# Mutating a nanobody against a Eubacteriales phosphoesterase

Target, a phosphoesterase from Eubacteriales: MKILILSDSHGHHDLVRRAIGQEAPIDMLIHAGDVEGDLDQILGSGRDYEVCAVAGNMDWLDKLEDELCFAAGDHHVIYLSHGHRLGVHGGTRRLVERAKELGADIAVYGHTHIPDYGTENGITVINPGSVAKPRQEGWKKSYAVLTIGDDGTMDVRFKYLPRQPFF

Starting nanobody, numbered sequentially: QVQLVESGGGLVQAGGSLRLSCAASGSISNFALMGWYRQAPGKQREVVATSLISGTTNYADSVKGRFTISRDNDKNTVDLQMNNLKPEDTADYYCRALSRRPSYSNNDYWGQGTQVTVSS

Predicted starting complex, target first:
């Protein structure tokens, strides 16, 4: 199972589509918030992957929930939140607590525009950074790829978009 | 649409046993997670036990060795066998089911709850 995780696209819909194009085929897209647009229009109809997305602090559409909890294969449950209501600029403690309350073993968040990956109290924590507006040193537009084997083995890789468009 | 119906709650003396049962109605089957949660008066809701479709189970530390979750995917049921009950187990117990197919919309279902009271 191949999951594309991205966040904080802030209206740069071409970069969302470019990341999808680079990683296709995928089984699932996760958008951790601050889309600033309509995902159905951005992604189009007839796609063959699942979409899980939450509202960020800059999202105004009623289609997106503030948080989601969903399966990733048969062995994992993902808690997804943008993190702005959980104080993620100050750390991931409340995010991890919420994930545990909901029975998740993976917590995905955004908001900070800074990639994050680790384990906290048995919860795998992933922030893909910003696909459009990075804030980490080097200013690299980022996303993450989560691969889950049939036995539940996880692999997380961070990938980066080029700074210059291709011709 | 999914409805979750709990049963088996009641009043029991400390050291006793109860079995909670939850049935999911509707057209959805093969839930990714089914589980039991509880809320004592004045406390936050907490996880008691969960069962993933893979067969993986998880328990709160306070109930390990005393409670057993069991799941029947064909009947869309999840049961909680509670043994050696303590007054601290007094709470409203809620069934939960999480569907396999994520979407923008709600895929997380909760029952109305069943009350368990453990007297000394």
């Amino acid at each position: 199972m191949k999951i594309l995780i991205l966040s904080d696209s802030h209206g740069h819909h071409d970069l969302v589509r470019r990341a999808i194009g680079q990683e296709a085929p995928i089984d699932m897209l996760i958008h951790a918030g601050d889309v600033e647009g309509d995902l159905d229009q951005i992604l189009g109809s007839g796609r063959d992957y699942e979409v899980c997305a939450v509202a960020g602090n800059m999202d105004w559409l009623d289609k997106l929930e503030d948080e989601l909890c969903f399966a990733a294969g048969d062995h994992h449950v993902i808690y997804l939140s943008h993190g702005h209501r959980l104080g993620v600029h100050g750390g991931t403690r409340r995010l991890v607590e919420r994930a545990k309350e909901l029975g998740a073993d993976i917590a995905v968040y955004g908001h900070t525009h800074i990639p994050d990956y680790g384990t906290e109290n048995g919860i795998t924590v992933i922030n893909p950074g910003s696909v459009a507006k990075p804030r980490q040193e080097g200013w690299k537009k980022s996303y993450a790829v989560l691969t889950i084997g049939d036995d539940g083995t996880m692999d997380v890789r961070f990938k980066y978009l080029p700074r210059q468009p291709f011709f | 649409q999914v409805q979750l119906v709990e049963s088996g709650g009641g009043l029991v003396q400390a050291g006793g046993s109860l079995r909670l049962s939850c049935a999911a109605s509707g057209s959805i089957s093969n839930f990714a997670l089914m589980g039991w949660y509880r809320q004592a008066p004045g406390k936050q809701r907490e996880v008691v036990a969960t069962s993933l479709i893979s067969g993986t189970t998880n328990y709160a530390d306070s109930v390990k060795g005393r409670f057993t979750i069991s799941r029947d995917n064909d009947k869309n049921t999840v049961d909680l066998q509670m043994n050696n009950l303590k007054p601290e187990d007094t709470a409203d117990y809620y069934c939960r089911a999480l569907s396999r197919r994520p979407s923008y919309s709600n895929n997380d279902y909760w029952g109305q709850g069943t009350q368990v009271t453990v007297s000394s």

All structures and outcomes below came from computational prediction rather than experiment.

## A32I and N107K

Within the binder, the A32I and N107K mutations decreased predicted affinity, so the starting design remained the parent sequence. In CDR1, I32 gained packing against target A71 and D74. In CDR3, however, K107 lost the asparagine's hydrogen bond to the backbone of target C69, which may have outweighed that gain.

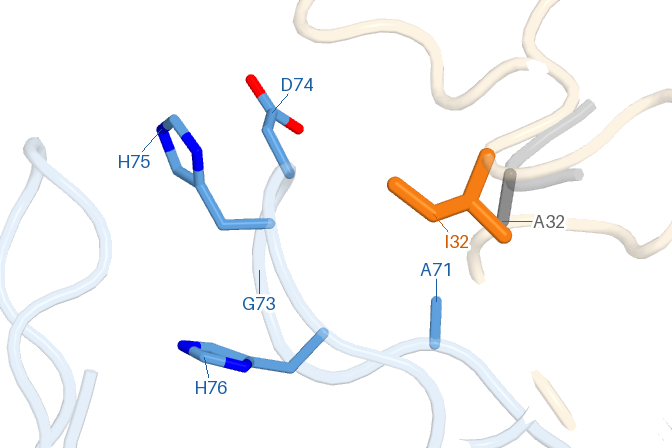
A32I beside target A71, D74 and H75, with the old side chain gray, the new one orange and target residues blue. Throughout, dashed lines are the polar contacts of just the one model drawn; the text counts only contacts that most of the models share.

## L98I and R101K

The L98I/R101K mutant was predicted to bind more avidly and became the parent sequence. In CDR3, I98 covered the same hydrophobic strand residues as leucine, target C69, F70 and V77, while K101 gave up a marginal contact with target E50. Binder L33 and N107 gained packing on target V77 and F70, respectively, so the benefit may have been indirect.

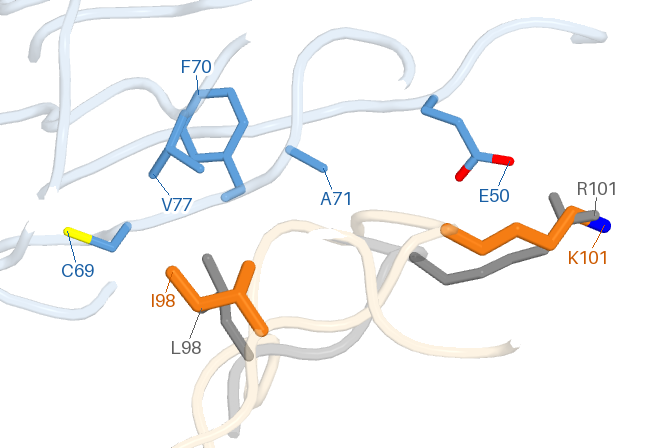
L98I and R101K with target E50, C69, F70 and V77.

## L33Y and P102F

Where L33Y and P102F were made, predicted affinity fell sharply, and the variant was discarded. No reliable complex emerged. L33 in CDR1 had rested against target V77, and P102 in CDR3 against target M28 and F70. The aromatic rings may have crowded these surfaces, and removing proline may have loosened the loop.

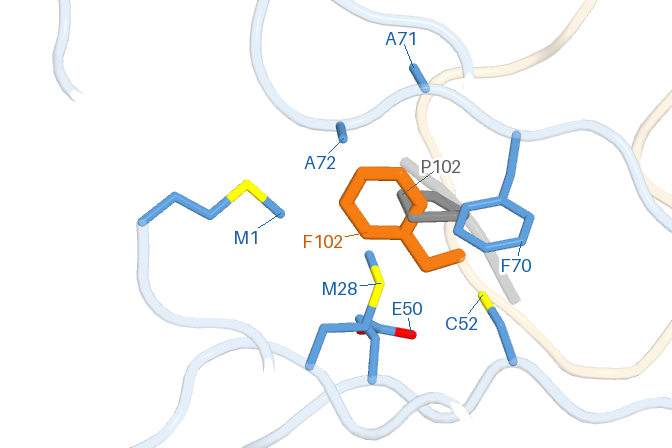
P102F near target M28, C52 and F70.

## S54D and I98F

With S54D and I98F, modelled recognition deteriorated severely, leaving the parent sequence in place. The variant could not be positioned with any certainty. S54 in CDR2 had hydrogen-bonded to the backbone of target D74, whose negative charge could repel an aspartate. Phenylalanine may also have been too bulky for the site I98 occupied against target C69, F70 and V77.

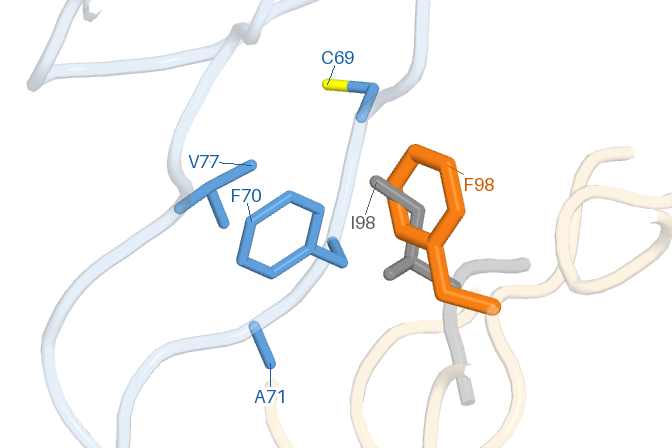
I98F near target C69, F70 and V77.

## R100A and Y104F

In the R100A/Y104F variant, predicted recognition was far poorer, and neither mutation was kept. No dependable binding arrangement was found. Alanine could not reproduce the salt bridge from binder R100 to target D74, and phenylalanine lacked the hydroxyl with which binder Y104 hydrogen-bonded to target D40. Either loss could have unmoored CDR3.

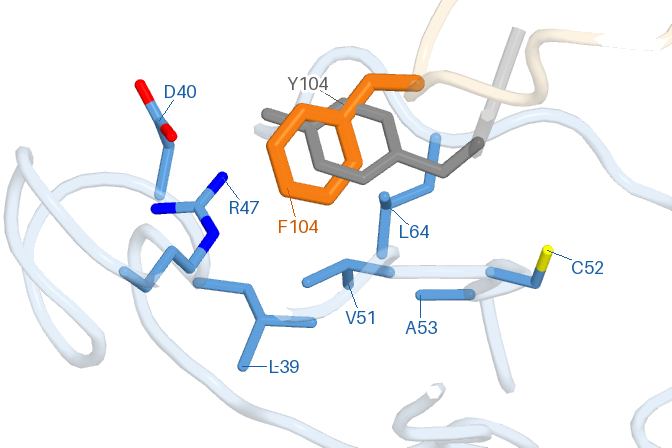
Y104F near target D40, V51 and C52.

## S103N and Y104I

S103N with Y104I seemed to diminish computed affinity, so the parent sequence stood. Binder S103 had only grazed the target, and N103 made no lasting contact. I104 still packed against target V51 but lost the tyrosine's hydrogen bonds to D40 and the V51 backbone, along with its packing on C52. A purely hydrophobic side chain probably suited this partly polar site less well.

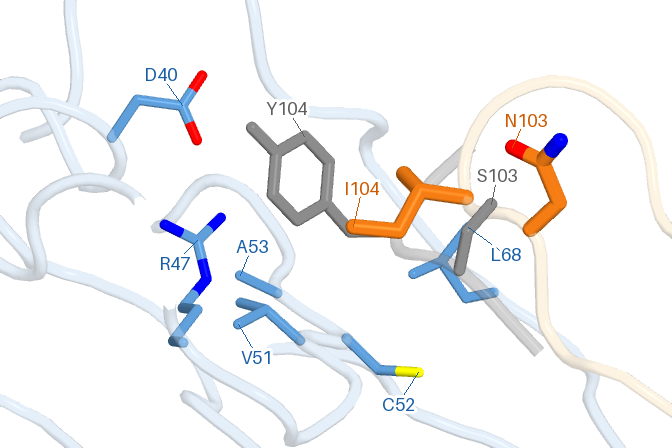
S103N and Y104I with target D40, V51, C52 and L68.

## L52N and S99P

The L52N and S99P mutations greatly decreased the binder's predicted affinity and were set aside. In CDR2, N52 traded leucine's packing on target H75 for a hydrogen bond to the target D74 backbone. Meanwhile, binder S54 lost its own bond to that backbone, and binder R96 stopped packing on target L102. P99, like serine, only brushed target A71, so the disturbance around CDR2 was the likelier cause.

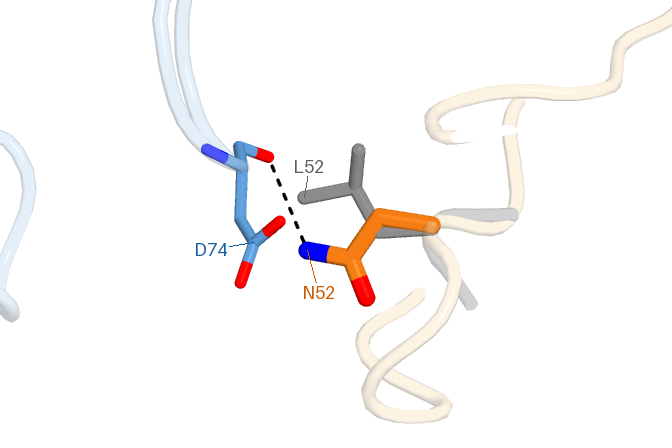
L52N beside target D74, with the old binder laid onto the new pose.

## S99P and S105N

The S99P/S105N mutant was expected to bind more avidly and became the parent sequence. Neither CDR3 position engaged the target appreciably, before or after. Elsewhere, binder K101 gained a salt bridge with target E50, while binder I98 lost contact with target C69. Proline restricts the backbone and may have helped shape the loop, although its contribution was not isolated.

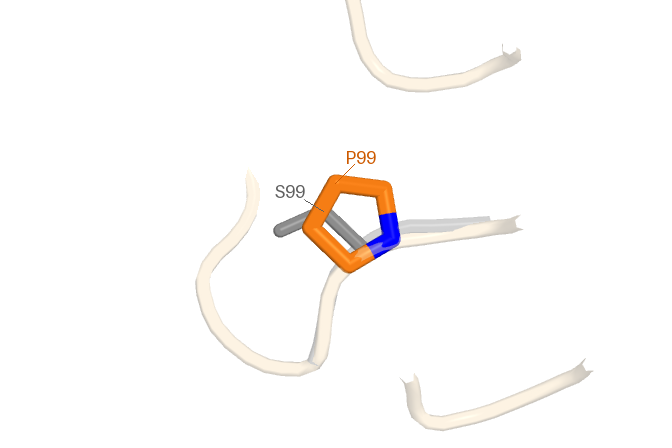
S99P, with no target residue close enough to be drawn.

## S54M and R96N

Where S54M and R96N were made, modelled affinity dropped steeply, and the parent sequence was retained. The prediction yielded no trustworthy complex. Methionine lacked the hydroxyl that binder S54 offered the target D74 backbone. In CDR3, asparagine was probably too short to replace R96, which had both packed against target L102 and hydrogen-bonded to its backbone.

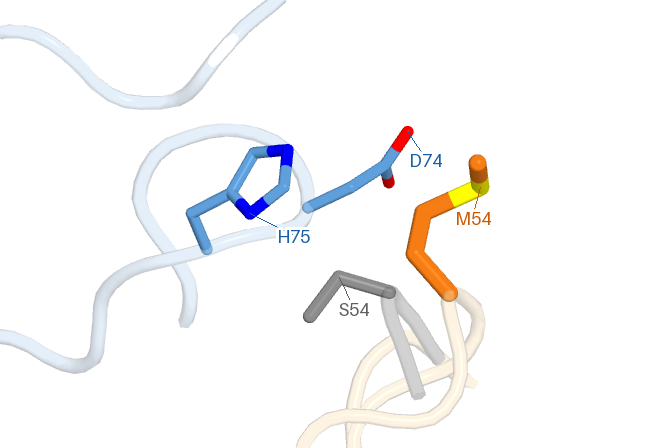
S54M near target D74 and H75.

## L52V and I98V

With L52V and I98V, predicted recognition deteriorated greatly, and both were dropped. Binder V98 still packed on target F70, but V52 only skimmed target H75, suggesting that valine lacked the reach needed in CDR2. The salt bridge between binder K101 and target E50 also disappeared, and new contacts from framework Y37 to target L102 did not compensate.

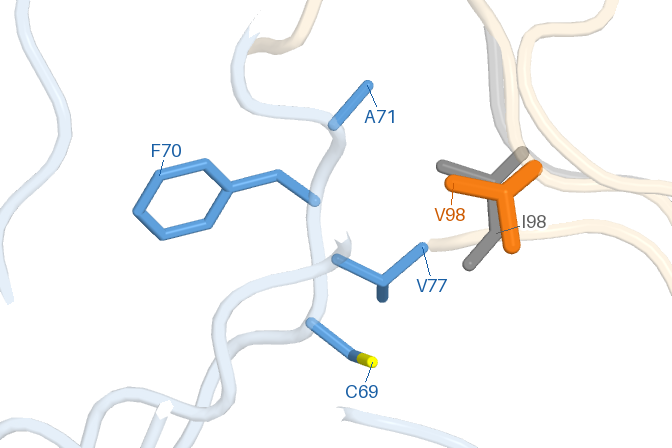
I98V near target C69, F70 and V77.

## R96D and S103G

In the R96D/S103G variant, computed recognition was much poorer, so the parent sequence stayed. No credible placement was obtained. Aspartate replaced binder R96 with a short, negative side chain, ill suited to reaching target L102 or donating a hydrogen bond to its backbone. Binder S103 had contributed little contact, though glycine may have made CDR3 too flexible.

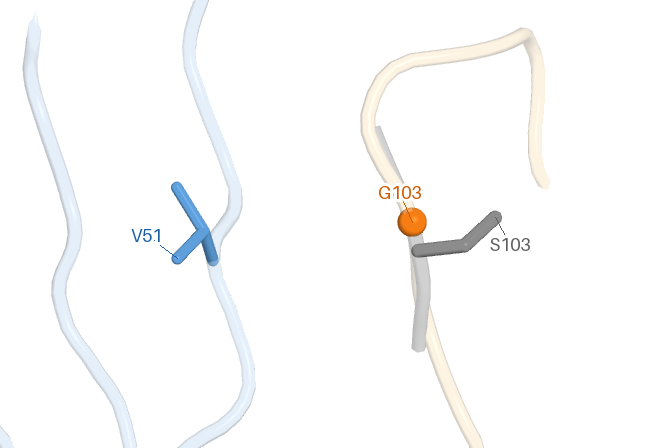
S103G near target V51.

## L33Y and D108L

L33Y with D108L seemed to diminish predicted affinity substantially, and the pair was rejected. Binder Y33 preserved packing against target V77, while L108 in CDR3 turned a glancing contact with target C69 into packing. However, binder K101 lost its salt bridge to target E50, and binder N107 left target F70. These local contacts did not readily explain so large a decline.

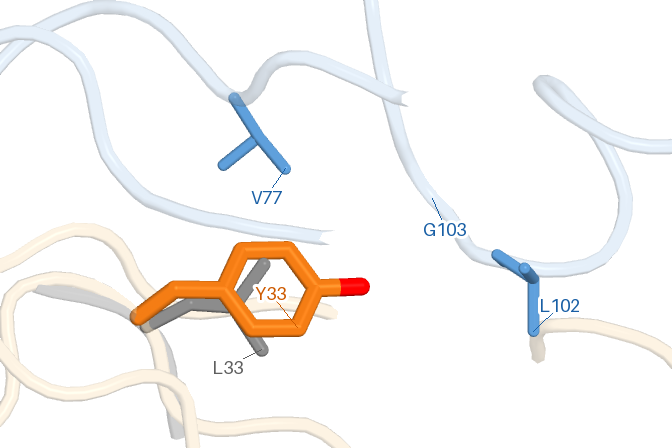
L33Y near target V77, L102 and G103.

## L33T and I98A

Within the binder, L33T and I98A increased predicted affinity, giving a new parent sequence with a shifted pose. T33 kept the packing on target V77 and added packing and a backbone hydrogen bond at target G103. A98 contacted target C69 instead of F70, while binder A32 settled against target F70 and V77. Binder S54 gave up its hydrogen bond to target D74, and binder Y104 moved from target V51 to K63. The smaller side chains plausibly let CDR1 approach more closely.

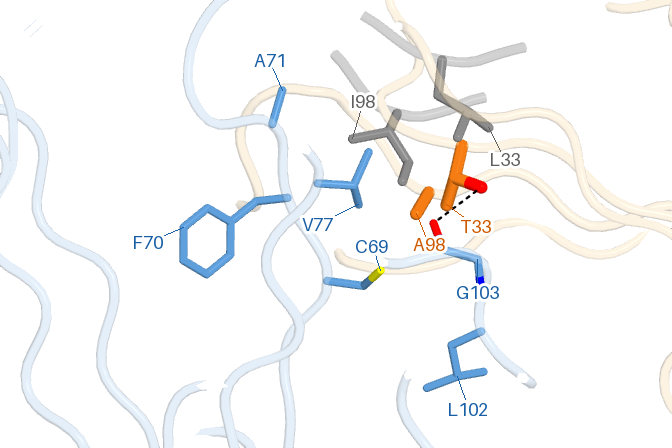
L33T and I98A with target C69, F70, V77 and G103.

## L52F and S54I

The L52F/S54I mutant was predicted to bind far less avidly and was not carried forward. Its position on the target remained unresolved. In the parent sequence, binder L52 nestled among target V77, G103, A104 and D105, and binder S54 lay against target H75. Enlarging both probably overfilled the space available to CDR2.

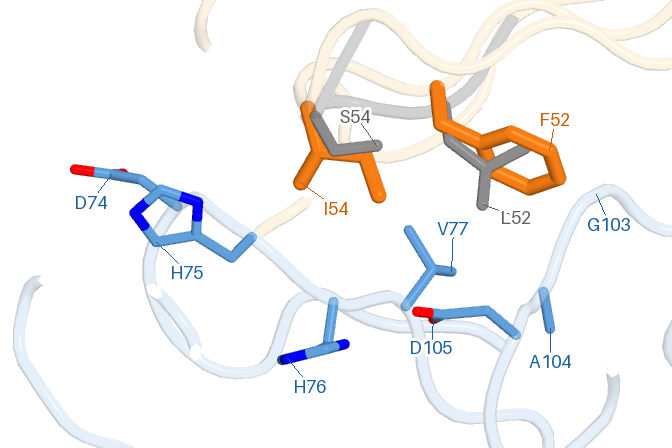
L52F and S54I near target H75, V77 and G103 to D105, with the variant laid onto the earlier design's pose.

## T33L and Y104R

Where T33L and Y104R were made, predicted affinity fell markedly, and the parent sequence was kept. The pose shifted, and binder R104 formed a salt bridge with target D40 in place of the tyrosine's packing on target K63. Binder L33 lost the hydrogen bond to target G103 and hardly reached V77, while binder A32 left target F70, A71 and V77. The new salt bridge apparently could not offset the disengagement of CDR1.

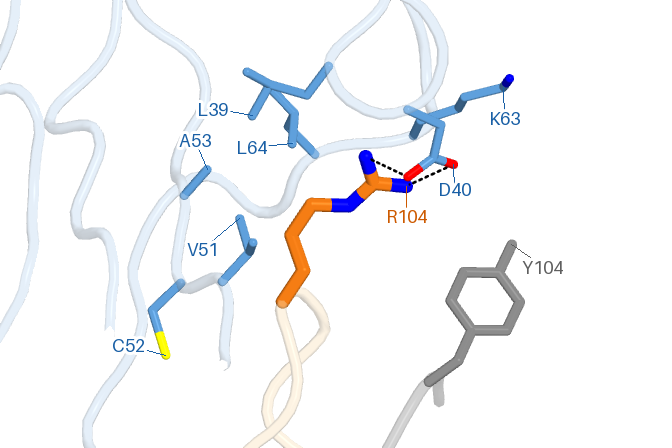
Y104R near target D40, V51 and K63, with the old binder laid onto the new pose.

## What the predictions favored

The best design carried L33T, L98A, S99P, R101K and S105N. It was predicted to bind far better than the starting nanobody, with a confidently modelled interface.

Final sequence: QVQLVESGGGLVQAGGSLRLSCAASGSISNFATMGWYRQAPGKQREVVATSLISGTTNYADSVKGRFTISRDNDKNTVDLQMNNLKPEDTADYYCRAAPRKPSYNNNDYWGQGTQVTVSS

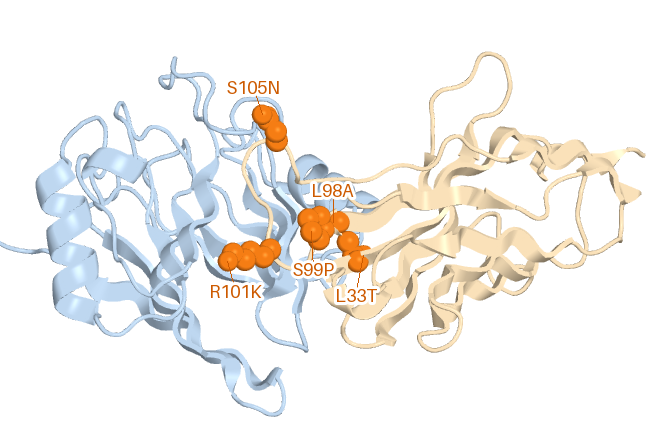
The final complex, with the target pale blue, the binder pale orange and side chains that differ from the start shown as orange spheres.

Because mutations came in pairs, individual preferences remained inferences. Against the target's hydrophobic strand residues C69, F70 and V77, the predictions favored compact side chains: binder A32, T33, A98 and P102, with the threonine also hydrogen-bonding to target G103. In CDR2, they favored a leucine at 52 and a small serine at 54.

Around this core, the favored design used long, basic side chains: R96 at the backbone of target L102, R100 at target D74 and K101 at target E50. Framework Y37 engaged target E101, while binder Y104 and N107 met target K63 and E65, respectively.

The predictions argued against aromatic residues at binder positions 33, 52, 98 and 102, against shortening R96 or R100, and against the replacements tried for L52, S54 and Y104.